Scientist: How does a small helical binder grip a surface where greasy side chains lie among positively charged ones? That is the problem on this HPP family protein from an Amycolatopsis species.

Target: MRISEVMSTPVVSASPTMTAEAAAVLMTDNRVTTLPVVDSGGSLLGVLSEADLIGARYLSEPRGCGDPDTGTMLDGHPTAGSLMRRPGPTARPSGKLTELAAIMIDQRLRSVPVLDDGHVVGMVTWQDLLVGLSKPRPAVPIS

Starting 75-residue binder: SLEDRLDEEEKEILELFKFIVEKMEKDFGGISKEERDEVIDQIIIILKNKDMSLHERIRGAAQILMEFFRRHRQQ

Predicted structure:
């Protein structure tokens, strides 16, 4: 089973200058919990998760999750670039799913960006692994 | 042991499902050790079912986990 068969596509990505609030809306609207952060050329800069936005809750969910005194007033609205994590391991669309899973286990990764020729073409989460494994397999030879 | 009756490919697949269960435990919380061990035992049982193809066994194990996740999300 190849990574391209299970990866999330089309990839929804954030720019580094996107606000945390805009990134949270983007995640909600597209039903994703992780965004690759990419430059104007589509190259991977980092990864932004829902957990990263929750950690900055004063800036991403002002009224929805509770109402302690918000931290949004400290710096204004932080950007995806300021909240993102540095890129970890990446995968290729032609890679084997079991090899990716081994890397995710060994390095305890929630998600892995999929790159093709330096550009982000997809994402794989542990949920994508499970969904992909639950589907009937199509005929493998060239159609 | 029960795992020793699995071939190498089946063992790799079992490790993938154990990884997914581990991530579920960490991401959602509230999953007891007993619940984790029970779902892993169900996966082992289906992976040992030689009356099914390996693909059918993998799909069945994935569906067991999908149902387990669905039940947890509805809390």
């Amino acid at each position: 089973m190849r990574i391209s068969e299970v990866m999330s596509t089309p990839v929804v990505s954030a720019s580094p200058t996107m606000t945390a609030e805009a990134a949270a809306v983007l995640m909600t609207d597209n039903r994703v919990t992780t965004l690759p952060v990419v430059d104007s050329g589509g190259s991977l800069l980092g990864v932004l998760s829902e957990a990263d936005l929750i950690g900055a809750r004063y800036l991403s969910e002002p009224r929805g999750c509770g109402d302690p005194d918000t931290g949004t007033m400290l710096d204004g609205h932080p950007t995806a670039g300021s909240l993102m994590r540095r890129p970890g391991p990446t995968a290729r669309p032609s890679g084997k799913l079991t090899e990716l899973a081994a890397i995710m286990i060994d390095q305890r990764l929630r998600s892995v960006p999929v790159l093709d020729d330096g550009h982000v073409v997809g994402m794989v989460t542990w949920q994508d692994l499970l969904v992909g494994l639950s589907k009937p397999r199509p005929a493998v030879p060239i159609s | 042991s029960l795992e020793d009756r699995l071939d190498e490919e089946e063992k790799e697949i079992l490790e993938l499902f154990k990884f997914i269960v581990e991530k579920m435990e960490k991401d959602f919380g509230g999953i007891s050790k007993e619940e984790r061990d029970e779902v892993i035992d169900q996966i082992i049982i289906i992976l040992k079912n030689k009356d099914m193809s390996l693909h059918e066994r993998i799909r069945g194990a994935a569906q067991i986990l999908m149902e387990f996740f669905r039940r947890h999300r509805q809390q």

Colleague: Nonpolar groups generally favor burial, while charges need water or a partner. Every structure and binding effect here, however plausible, is computed rather than measured. The starting design, our first incumbent, has no reliably predicted placement on the target.

Scientist: Do the swaps I58W and L65V, in the binder's third helix, improve recognition?

Colleague: No, predicted recognition worsens. One side chain grows and the other shrinks, but neither design docks convincingly, so contacts cannot explain it.

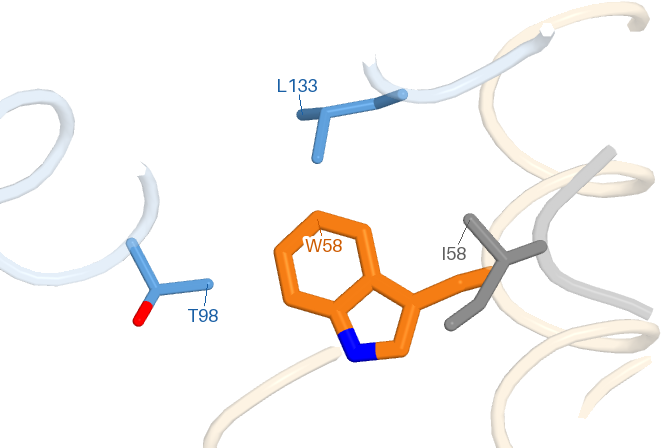
Binder swap I58W near target Thr98 and Leu133, with the old side chain gray, the new one orange and target residues blue. Here and below, any dashes link polar atoms that lie close in one sampled model; a bond that most other predictions lack is treated as absent in the text.

Scientist: How would R59Q, in the same helix, change the interaction?

Colleague: It is predicted to weaken it. A positive charge goes, but the placement stays too uncertain to show why that hurts.

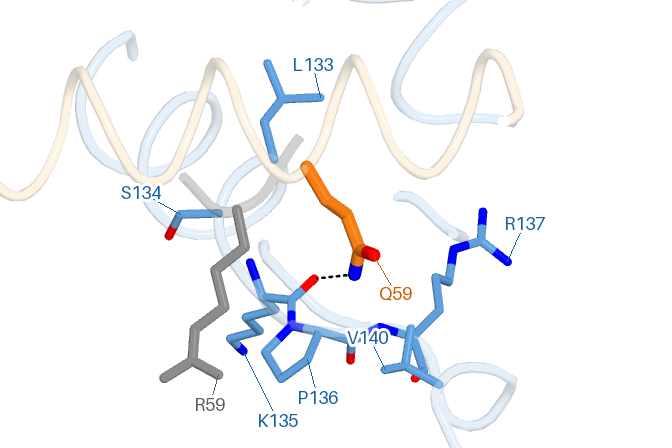
R59Q with target Leu133 through Arg137 and Val140.

Scientist: Is the binder improved by combining R59Q with D27Y, in the first helix?

Colleague: It appears not; modelled binding worsens. An acid becomes an aromatic ring, again with no trustworthy interface to interpret.

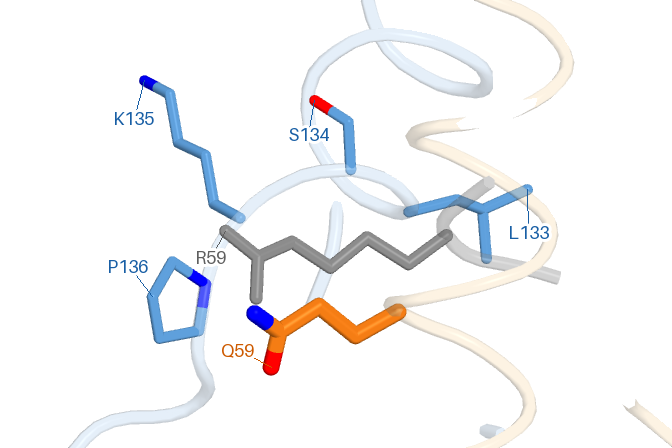
R59Q with target Leu133 through Pro136.

Scientist: Are I20M, E22N, K23D and L65F tolerated without loss of affinity?

Colleague: No, predicted affinity falls. With three changes in the first helix, one in the third and no dependable docking, I cannot single out a cause. The starting design remains the incumbent.

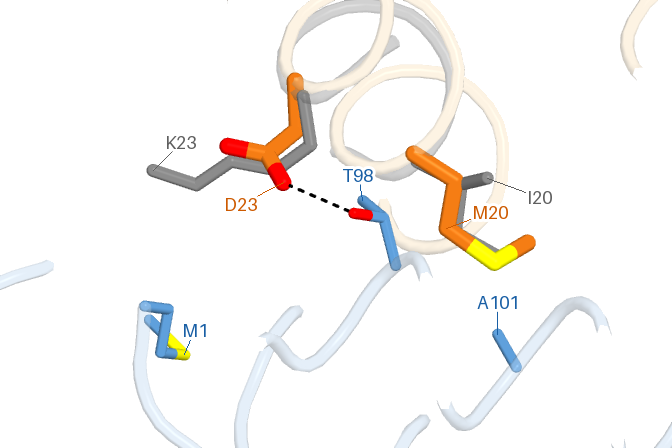
I20M and K23D near target Met1, Thr98 and Ala101, with the old binder laid onto the new pose.

Scientist: After K23Q alone, does binding go down?

Colleague: No, it is predicted to go up, and this becomes the incumbent. The binder now settles into a definite position, with Gln23 of its first helix against the target's Trp126. Target Arg108 and Arg110 are nearby, so losing lysine's positive charge plausibly eases repulsion. The trial containing K23D also removes that charge, however, so glutamine's length and amide may matter too.

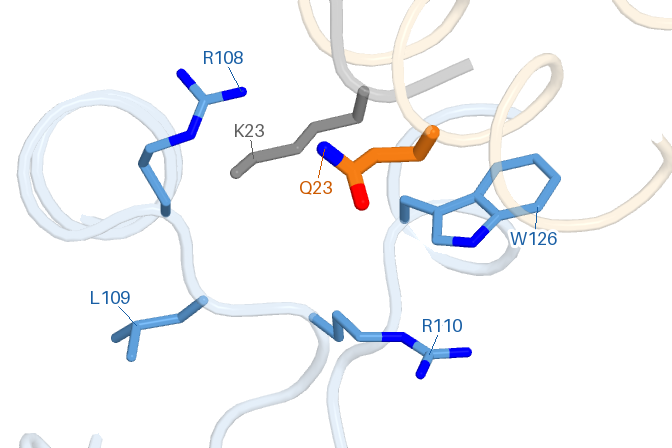
K23Q with target Arg108, Leu109, Arg110 and Trp126.

Scientist: Does I20Y, one helical turn away, confer better recognition?

Colleague: No, predicted recognition is far worse. Ile20 nestles against the target's Trp126 and Leu130, whereas with tyrosine the docking becomes unreliable. A large ring with a polar tip may not fit that nonpolar space.

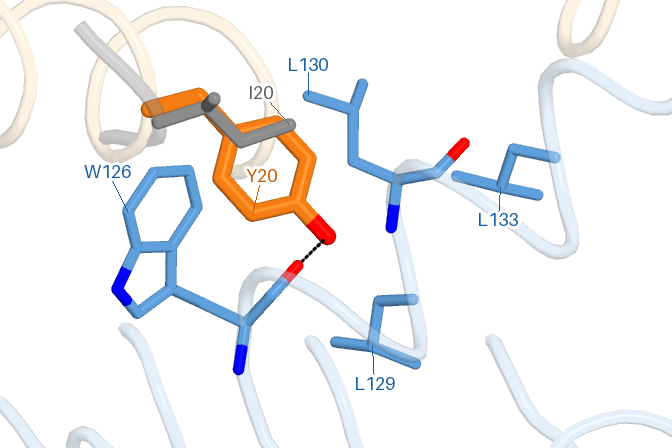
I20Y with target Trp126, Leu129, Leu130 and Leu133.

Scientist: How would R59V change the interaction?

Colleague: It likely wouldn't change predicted binding, so the incumbent stays. Arg59 lies along the target's Ser134, Lys135 and Pro136, while valine only grazes Leu133, Ser134 and Lys135. Binder Phe19 also loses touch with target Met104. Perhaps shedding a positive charge near Lys135 offsets the lost contact.

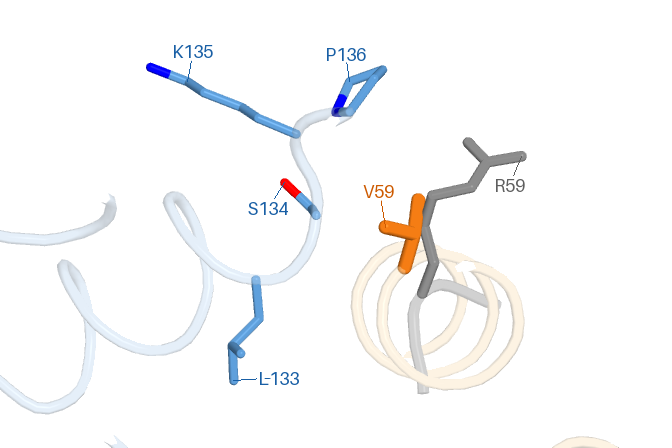
R59V with target Leu133 through Pro136.

Scientist: Is the binder improved by K26R with R59Q?

Colleague: It appears so in the predictions, and both carry forward. In the first helix, Lys26 sits near the like charge of target Arg108. Arg26 instead rests against target Arg110, still an awkward pairing, although arginines can stack. Gln59 keeps contact with target Ser134 and Lys135 without bringing a charge. R59Q alone hurt the starting design, so either context matters or K26R supplies the gain.

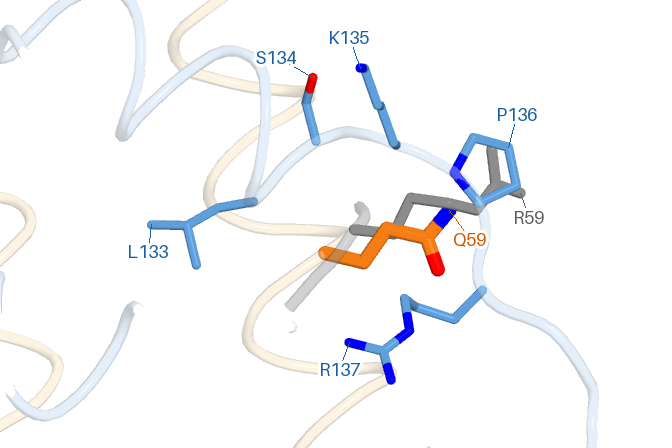
R59Q with target Leu133 through Arg137.

Scientist: Are E22Q and Q23Y tolerated without loss of affinity?

Colleague: No, predicted affinity drops sharply. Binder Glu22 forms a salt bridge with target Arg108, while Gln22 finds no lasting partner. Tyr23 touches target Arg110 and Trp126 but lacks Gln23's hydrogen bond to Arg110. The binder also shifts: its Met24 leaves Trp126, and its Asp27 loses a salt bridge to Arg110 and a hydrogen bond to Trp126. This polar network seems to help position the helix.

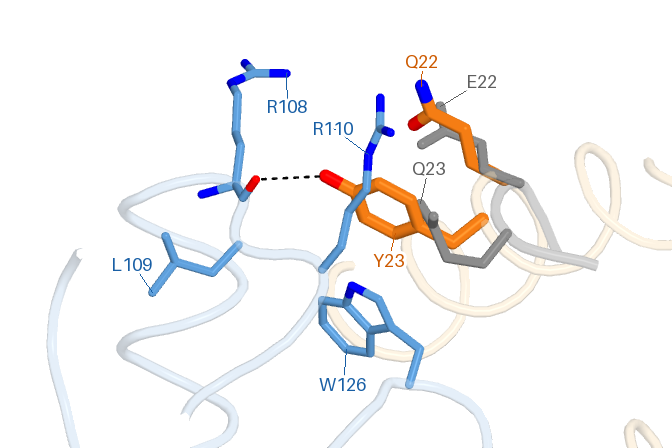
Q23Y and E22Q with target Arg108, Leu109, Arg110 and Trp126.

Scientist: With Q23D and I58Y, does binding go down?

Colleague: Yes, steeply in the prediction. Gln23 engages target Arg110 and Trp126, and Ile58 touches target Leu133, but the variant has no credible placement. An acid near arginine sounds attractive, yet aspartate may be too short, or tyrosine too bulky beside Leu133.

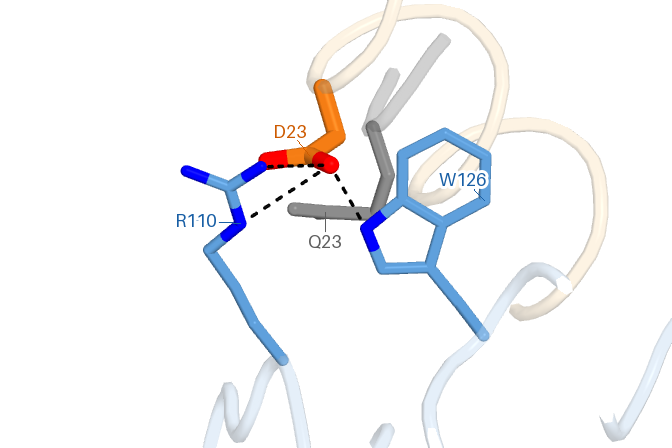
Q23D with target Arg110 and Trp126.

Scientist: Do L16N and F28Y improve recognition?

Colleague: No, modelled recognition is much poorer. Leu16, in the first helix, fits against target Ala101, Ile105 and Leu133, and Phe28, in the following loop, meets target Trp126. Both swaps add polarity at nonpolar contacts, and the docking becomes uncertain. Burying asparagine's amide looks costly, though this trial cannot separate the two.

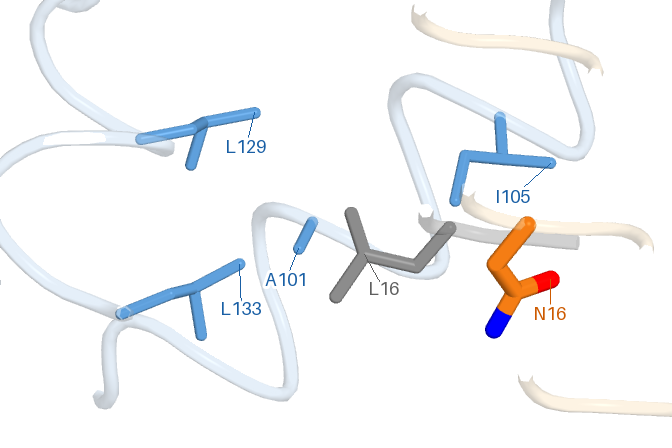
L16N with target Ala101, Ile105, Leu129 and Leu133.

Scientist: How would E22M, H55Y, Q59K and L65I change the interaction?

Colleague: They are predicted to weaken it greatly. In the incumbent, Glu22 pairs with target Arg108, while third-helix His55 touches target Arg137, Gln59 touches Ser134 and Lys135, and Leu65 touches Leu130. No reliable placement survives. Removing an acid and adding a base plausibly suits this positive surface poorly, but any of the four could contribute.

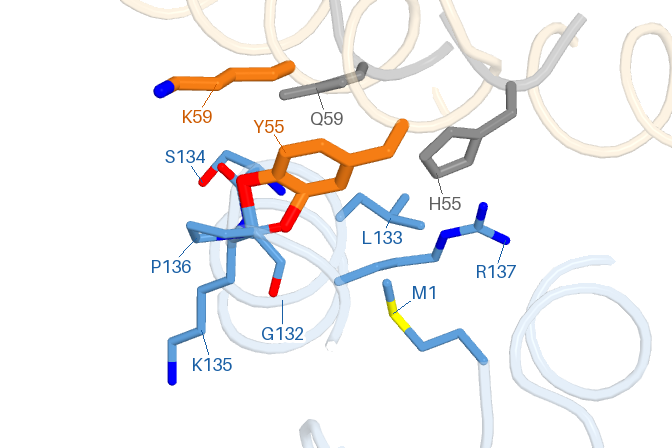
Q59K and H55Y with target Met1 and Gly132 through Arg137.

Scientist: Is the binder improved by I20L?

Colleague: It appears not; predicted binding hardly changes, and the swap is not kept. In this comparison Ile20 touches target Leu130, while leucine also reaches Trp126 and Leu129. Wider contact brings no evident gain, and either aliphatic shape seems to fit.

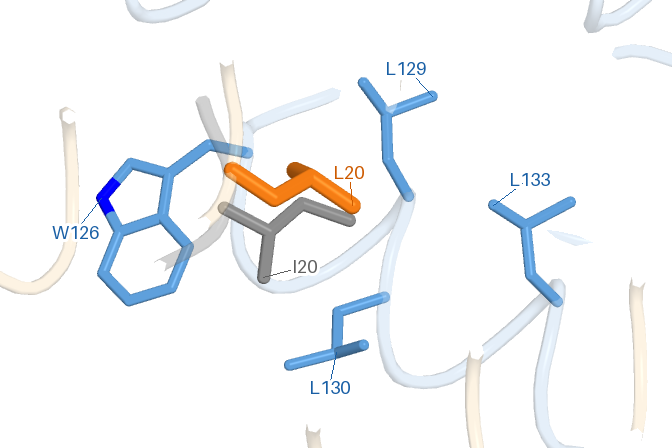
I20L with target Trp126, Leu129, Leu130 and Leu133.

Scientist: Are H55D and F69Y tolerated without loss of affinity?

Colleague: Yes, and predicted affinity even improves, making this the incumbent. Asp55 keeps histidine's contact with target Arg137 and adds a salt bridge. Further along the third helix, Phe69 has no consistent partner, but Tyr69 lies against target Trp126, Gln127 and Leu130. Its hydroxyl-bearing ring may suit that partly polar patch. Either swap, or both, could account for the gain.

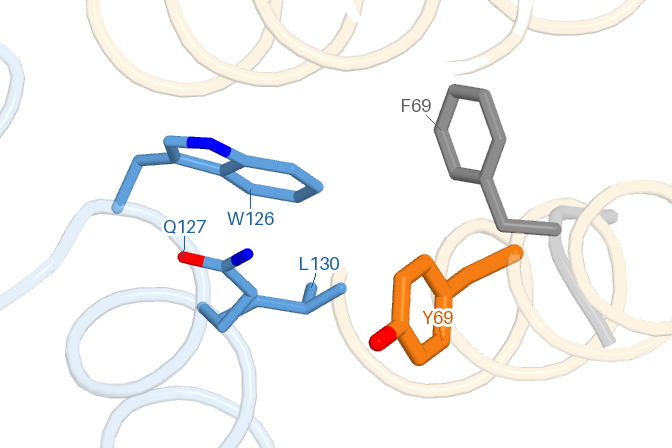
F69Y with target Trp126, Gln127 and Leu130.

Scientist: After L65V, does binding go down?

Colleague: No, it stays about level in the prediction, and the incumbent keeps leucine. Valine, though smaller, still touches target Leu130. The salt bridge from binder Asp55 to target Arg137 disappears, which suggests it is not essential.

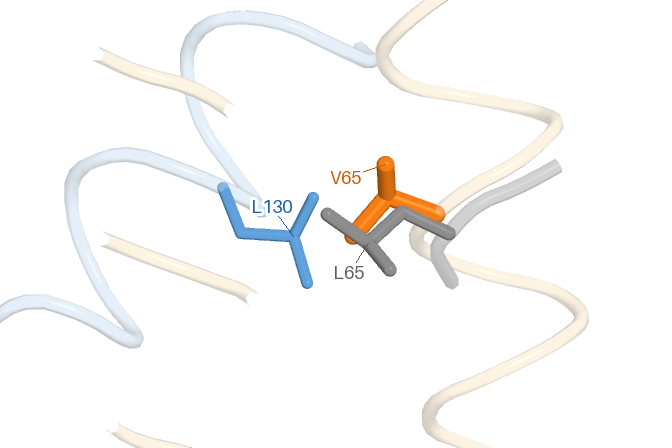
L65V with target Leu130.

Scientist: Do I20L, D51G, M66L and R73K together improve recognition?

Colleague: Yes, predicted recognition improves, and all four are kept. Leu20 adds target Leu129 to the Trp126 and Leu130 that isoleucine touches here. In the third helix, Leu66 retains methionine's contact with target Leu130 but gives up Val131, and Gln63 newly meets target Ser134. Binder positions 51, in a loop, and 73, in the third helix, make no persistent contact before or after. Since I20L alone was neutral earlier, the contacts leave the gain without a clear source.

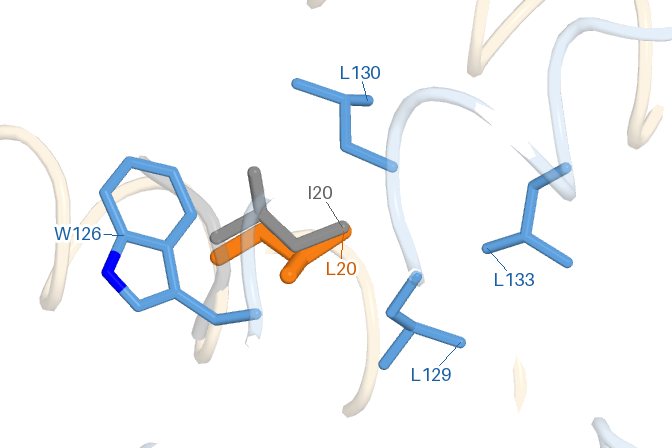
I20L with target Trp126, Leu129, Leu130 and Leu133.

Scientist: Which design is best overall?

Colleague: That last one, with a confidently modelled interface and far better predicted binding than the start. It carries I20L, K23Q, K26R, D51G, H55D, R59Q, M66L, F69Y and R73K.

Final binder: SLEDRLDEEEKEILELFKFLVEQMERDFGGISKEERDEVIDQIIIILKNKGMSLDERIQGAAQILLEFYRRHKQQ

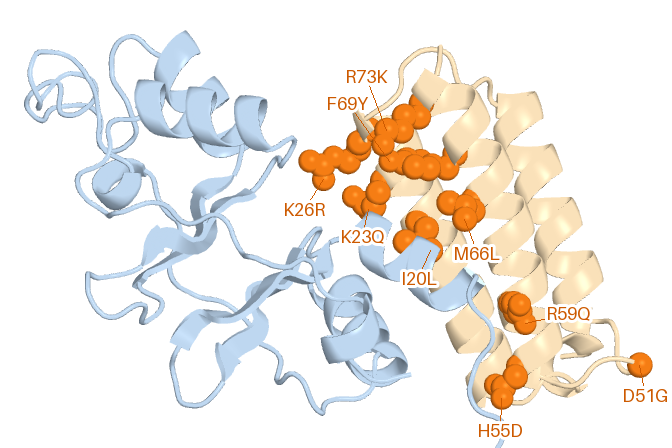
The whole final complex, with the target pale blue, the binder pale orange and side chains that differ from the start as orange spheres.

Scientist: So what does this target want from a binder?

Colleague: The predictions favor two helices covering a nonpolar center. From the first, Leu16 and Phe19 meet target Ile105, with Leu16 also reaching Leu133. Leucine or isoleucine at 20 sits by target Trp126 and Leu130, and Met24 adds to the Trp126 contact. From the third, small Ala62 fits against target Leu133 and Ser134, while aliphatic residues at 65 and 66 join Tyr69 around Leu130.

At the positive rim they favor mostly neutral polar or acidic partners: Gln23 and Asp27 for target Arg110, Asp55 for Arg137, and Gln63 hydrogen-bonding to the Ser134 backbone. Binder position 59 is more forgiving, and Arg26 is accommodated despite its charge.

They argue against tyrosine at binder position 20 and lysine at 23. More tentatively, since those swaps came in groups, they disfavor adding polarity at 16, removing the acid at 22, and replacing Gln23 with aspartate or tyrosine.